User: A loop histidine in the target, a flavodoxin family protein, hydrogen-bonds to an 81-residue minibinder through both backbone and side chain.

Target: MSTLVVYSTLTGNTKKVAEAVFEAISGEKELKNVSEVEKTENFEKFDKIIFGYWVDKGDADERMKKFMAKVKNKTVGAFGTLGAKPDSDHAKRCLEKVKTFLEENGNKVEREFICRGAIDPKLLDKFRKMTAEGMTGHHAATPEAEKRWAEAAKHPNEEDFENAKRAFEGF

Starting binder: MERVRRQVKAILRLYEEGRISEREALRRVRRILRRFEARLVEESGSVDDVLEDLDRMADLYLWFIEQVKAVRAYRRAVFGQ

A model of the two together, with the target as the first chain:
């Protein structure tokens, strides 16, 4: 059995989790950024595919969604990274939406995983600057927001990597 | 986001041309961006899911602020302030 682990990443969070998942699976395997496979049909040679996405607007990121749309009638797994708590109702809805999308293409979704990832420090700096320049809103650098960002900054961590490996053992 | 960019640039042009005050330009841009952010969060269900769009919004706002500061500095230099 041969397995492709393919990930889409913005800030590196999803790549780190993909590396852990890749370590946990056995047999013939390849690890690829979606940019390396999205323009060809080379993915068809693999018996199994594991998709790694980051959450954008409550769903898998668009680049990965476009690649997922090409994959039909395969045994698959999926994992995501998001800024929100992974045990939240929001995270559960994200997982279900991705699973449904993959199943609509005739795929068998055997494994799922989701964990938290750090917010880009450069973006947090921008939010702080906006706040200092009088901009208000959901992005505002309030004490509560700073606490939320600091908690996310602890992820993905070794516990997340071990949980990801456990989720994909035997895949 | 392209529509929001066009709106912000139009407001900056009015300010550069002296047709609105700095205070009015800031007020209009902040209102546009707050509405844009609110829609993103409502549609996604979480602010943490729209970080790439918020990054673009942040770039636009901070760019606008730099333009306002440049106009202010120019006017100070030209009018002996």

How is each design judged?

Advisor: Against the template, the best design so far, on which its substitutions are made. All structures and outcomes here, including the contacts of that histidine, H139, are computed rather than measured.

User: Does K69L reduce the binder's affinity?

Advisor: Yes, predicted affinity falls sharply. K69, in binder helix 3, forms a salt bridge with target E133. The leucine variant has no reliable pose, so contacts cannot explain the drop.

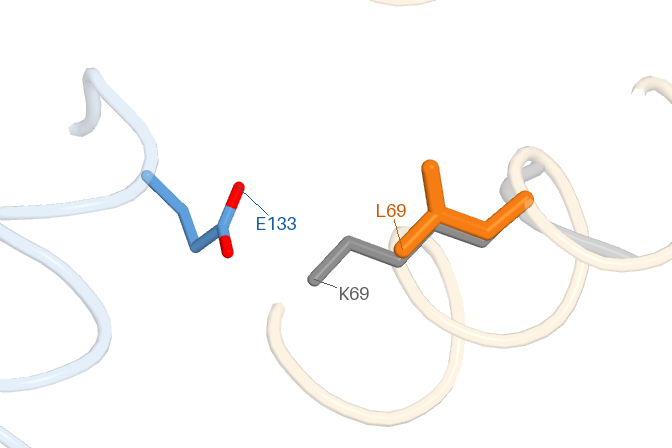
K69L overlaid on the earlier pose near target E133, with the old side chain gray, the new orange and target residues blue. These views use one predicted model apiece and draw its polar contacts as dashes; the discussion ignores those that don't recur across predictions.

User: Is V47P with G in place of V50, V50G, a downgrade?

Advisor: No, a predicted upgrade, and the new template. In the binder loop between helices 2 and 3, V47 rests against target H138, whereas P47 meets target R148 and hydrogen-bonds through its backbone to H139. Position 50 makes little contact either way. Rigid proline and flexible glycine may reshape the loop, but neither earns separate credit.

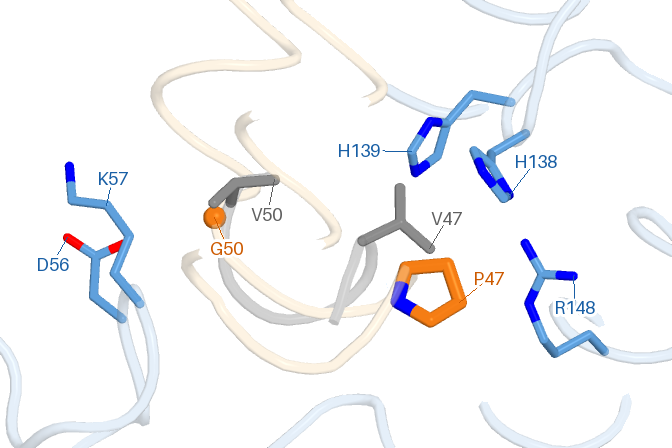
V47P and V50G with target D56, K57, H138, H139 and R148.

User: Do D49V and A58V improve or spoil binding?

Advisor: They are predicted to spoil it. In the binder loop, valine loses D49's hydrogen bonds to target H90 and the K57 and G58 backbone. On helix 3, V58 adds target F127 to its K126 and M130 contacts. The lost bonds may outweigh that packing.

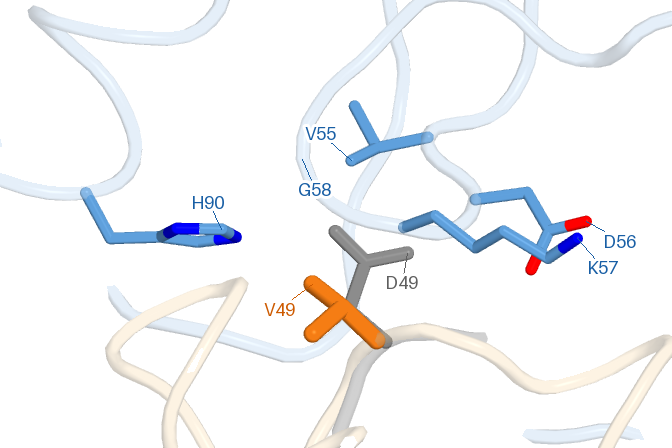
D49V with target K57, G58 and H90.

User: Do R34H and G50V reduce affinity?

Advisor: Yes, modelled affinity drops. On binder helix 2, R34 lies against target M135 and T136, which the shorter histidine only grazes. V50 gains contact with target K57 but may restrict the loop. Either substitution could be responsible.

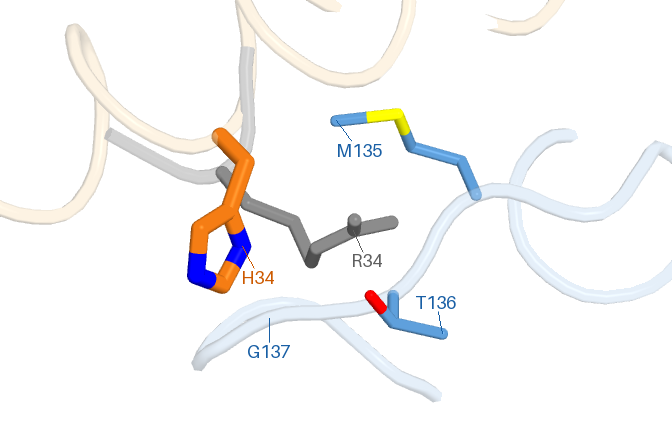
R34H with target M135, T136 and G137.

User: Is Y61F a step down from the template?

Advisor: No, essentially a lateral move in the predictions, so the template stays. Both rings reach from helix 3 to target M130, E133 and M135. The tyrosine hydroxyl's bond to the E133 backbone seems dispensable.

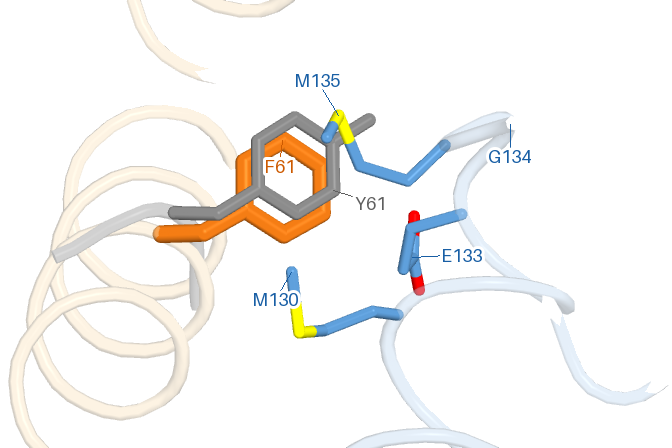
Y61F with target M130, E133 and M135.

User: Does D48I help or harm binding?

Advisor: It harms predicted binding. Isoleucine keeps this loop position against target G83 and A84 but loses the contact and salt bridge with R148, suggesting that the negative charge matters.

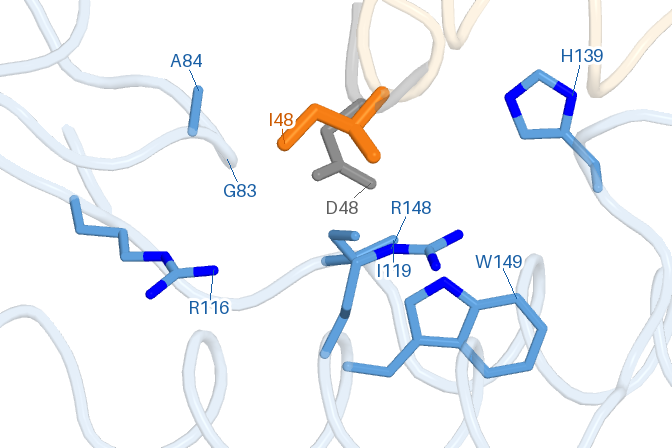
D48I with target G83, A84 and R148.

User: Do S46A and D49N lower affinity?

Advisor: Yes, computed affinity is lower. Binder A46 touches target H90 as serine does, but N49 loses aspartate's hydrogen bonds and only brushes target D56, K57, G58 and H90. That loss is a plausible cause, though the substitutions are not separated.

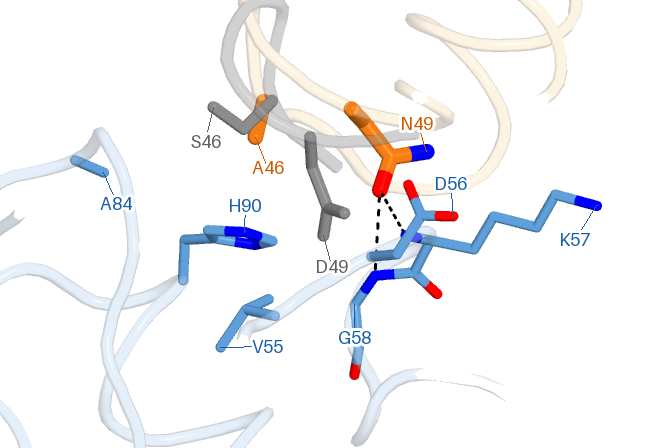
S46A and D49N with target D56, K57, G58 and H90.

User: Should E37P count as a downgrade?

Advisor: Yes, a predicted downgrade. From binder helix 2, E37 lies along target G137, H138 and H139, hydrogen-bonding to both histidines' backbones and the H139 side chain. Proline holds no lasting contact, and the pose shifts. It cannot make those bonds and may also distort the helix.

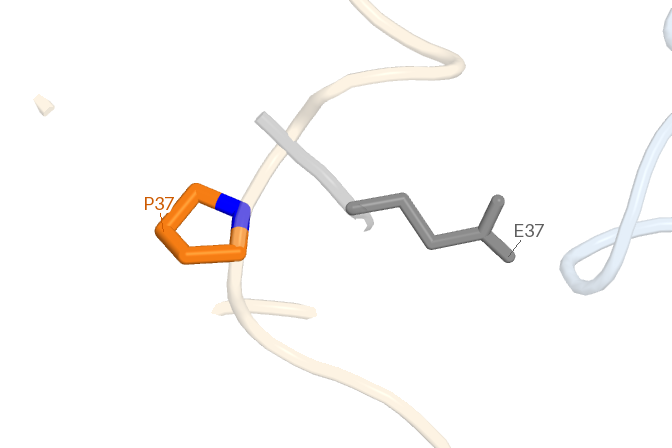
E37P, with the earlier binder overlaid on the new pose.

User: Does D49Y tend to improve or spoil binding?

Advisor: It tends to spoil modelled binding. Tyrosine touches target H139 instead of bonding to K57, G58 and H90, and binder L51 loses target I119. The ring probably cannot fit the polar niche that aspartate occupies.

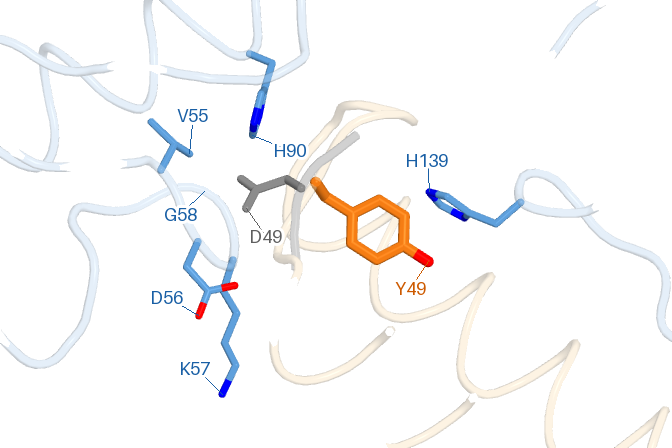
D49Y with target K57, G58, H90 and H139.

User: Does L51K weaken affinity?

Advisor: Yes, it is expected to. Early in binder helix 3, L51 nestles against target I119 and L123, while lysine keeps only L123. A positive charge may suit this hydrophobic patch poorly.

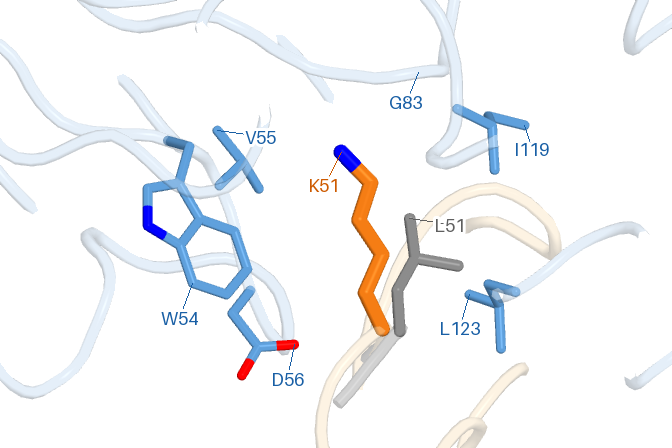
L51K with target I119 and L123.

User: Is R30I a downgrade?

Advisor: No, it is predicted to be about level, and the template stays. On helix 2, isoleucine keeps target M135 but gives up arginine's G134 contact and hydrogen bond to the E133 backbone. Binder R34 gains a bond to target T136, which may compensate.

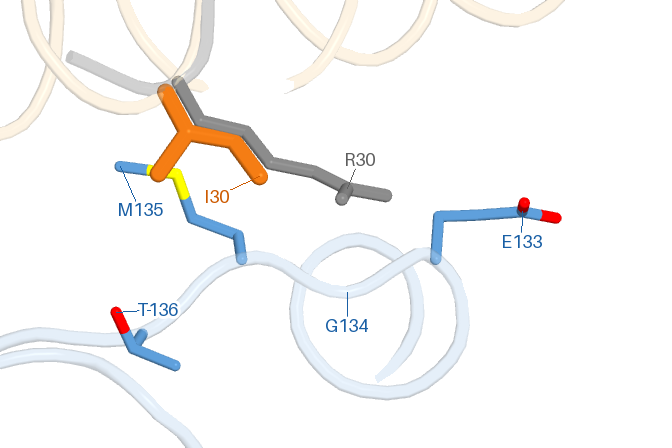
R30I with target E133, G134, M135 and T136.

User: Do D49W and I65Y help or hurt binding?

Advisor: They hurt predicted binding badly. Bulky W49 loses aspartate's hydrogen bonds and scarcely reaches target D56, K57 and G58. On helix 3, Y65 keeps contact with target E133 and adds a hydrogen bond. The earlier designs point toward position 49, without clearing I65Y.

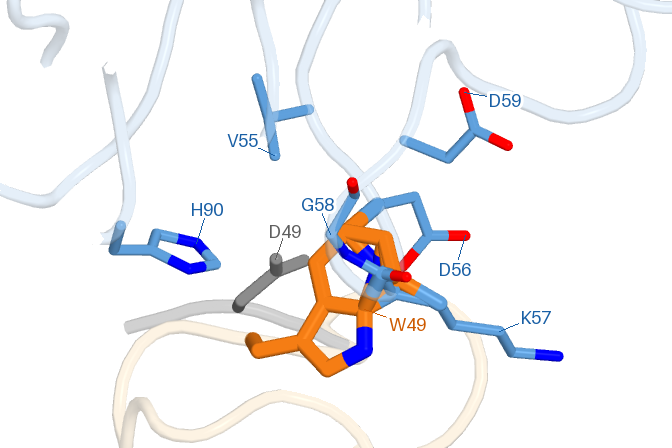
D49W with target D56, K57, G58 and H90.

User: Does S46Y reduce affinity?

Advisor: No, it raises predicted affinity and joins the template. In the binder loop, serine touches only target H90, while tyrosine also covers G83 and A84 and hydrogen-bonds to the G83 backbone. Binder D48 gains a bond to target H139. The ring seems to fill space that serine leaves open.

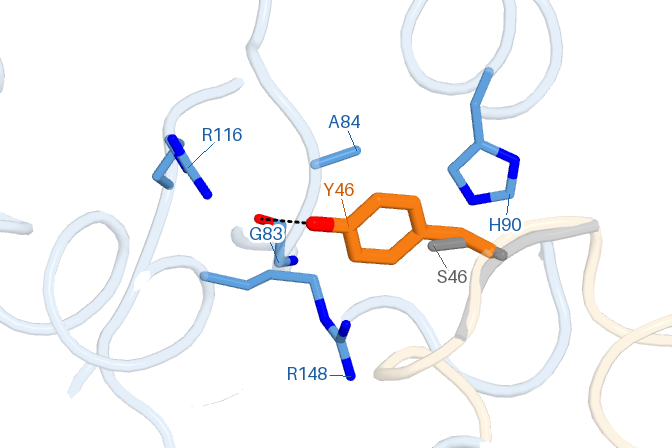
S46Y with target G83, A84 and H90.

User: Is L33Y with D49N a step down?

Advisor: Yes, a large one in the predictions. On helix 2, L33 hardly meets target M135, whereas Y33 lies against M130 and M135. N49 still bonds to the target backbone at K57 and G58 but loses V55 and the H90 bond. Binder R34 also loses target M135 and T136, so both substitutions may contribute.

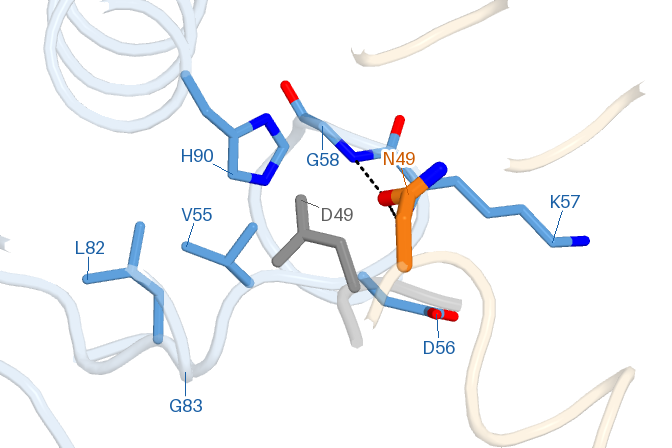
D49N with target V55, K57, G58 and H90.

User: Does G50R improve or spoil binding?

Advisor: It spoils computed binding. Arginine leans on target K57, which glycine only skims, but binder L40 and S44 lose K57, and D49 loses its backbone bond to it. Glycine may permit a loop shape that a side chain disturbs.

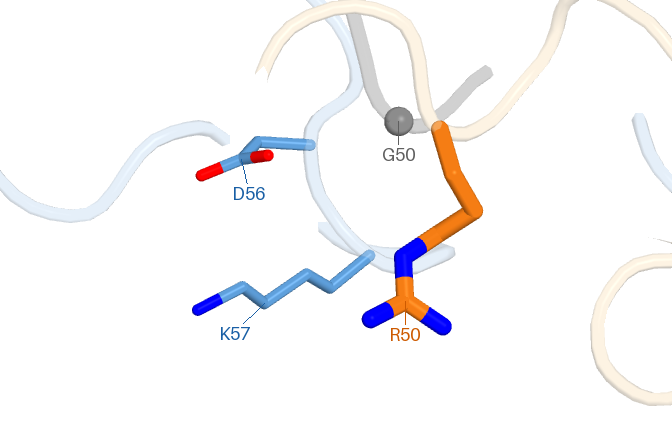
G50R with target D56 and K57.

User: Do L51Q and K69A reduce affinity?

Advisor: No, predicted affinity rises, and both enter the template. Q51 keeps leucine's contacts with target I119 and L123, adds L10 and hydrogen-bonds to the D120 backbone. A69 gives up the salt bridge to target E133, so that bridge appears inessential. Neutral glutamine may supply both packing and polarity, but the gain belongs to the pair.

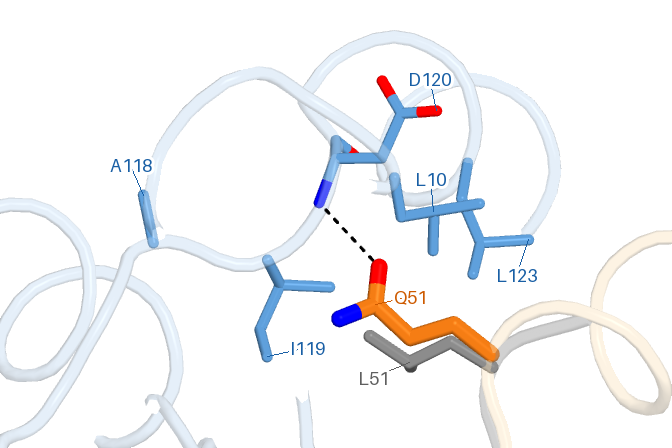
L51Q with target L10, I119, D120 and L123.

User: Which design is best overall?

Advisor: This one, carrying S46Y, V47P, V50G, L51Q and K69A. It is predicted to bind far better than the start, with a confidently modelled interface.

Final binder: MERVRRQVKAILRLYEEGRISEREALRRVRRILRRFEARLVEESGYPDDGQEDLDRMADLYLWFIEQVAAVRAYRRAVFGQ

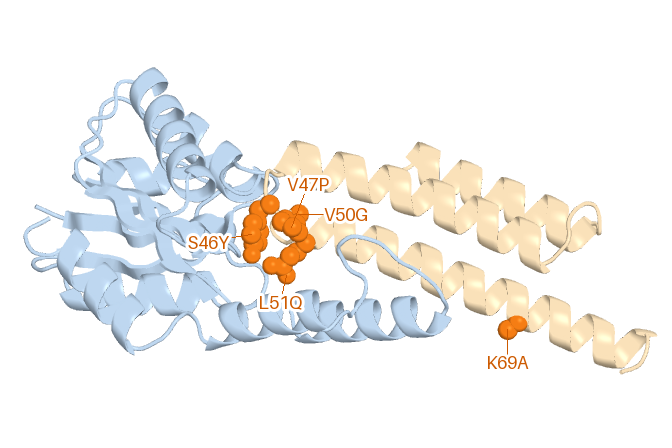
The final complex, with the target pale blue, the binder pale orange and substituted side chains as orange spheres.

User: What does this target want from a binder?

Advisor: The predictions favor a closely fitted binder loop: tyrosine at 46 against target G83, A84 and H90, proline at 47 paired with glycine at 50, and two aspartates. Binder D48 pairs with target R148, while binder D49 bonds to target H90 and nearby backbone. Every design replacing D49 fares worse, though only D49Y changes it alone.

On the binder helices, they favor glutamate at 37 for target H138 and H139, and an uncharged side chain at 51 for target I119 and L123, best as glutamine alongside alanine at 69. Either tyrosine or phenylalanine at 61 covers target M130 and M135, and binder position 30 tolerates isoleucine.

They disfavor proline at 37, hydrophobic replacements for the loop aspartates, positive charges at 50 or 51 and, for reasons the contacts leave open, leucine at 69.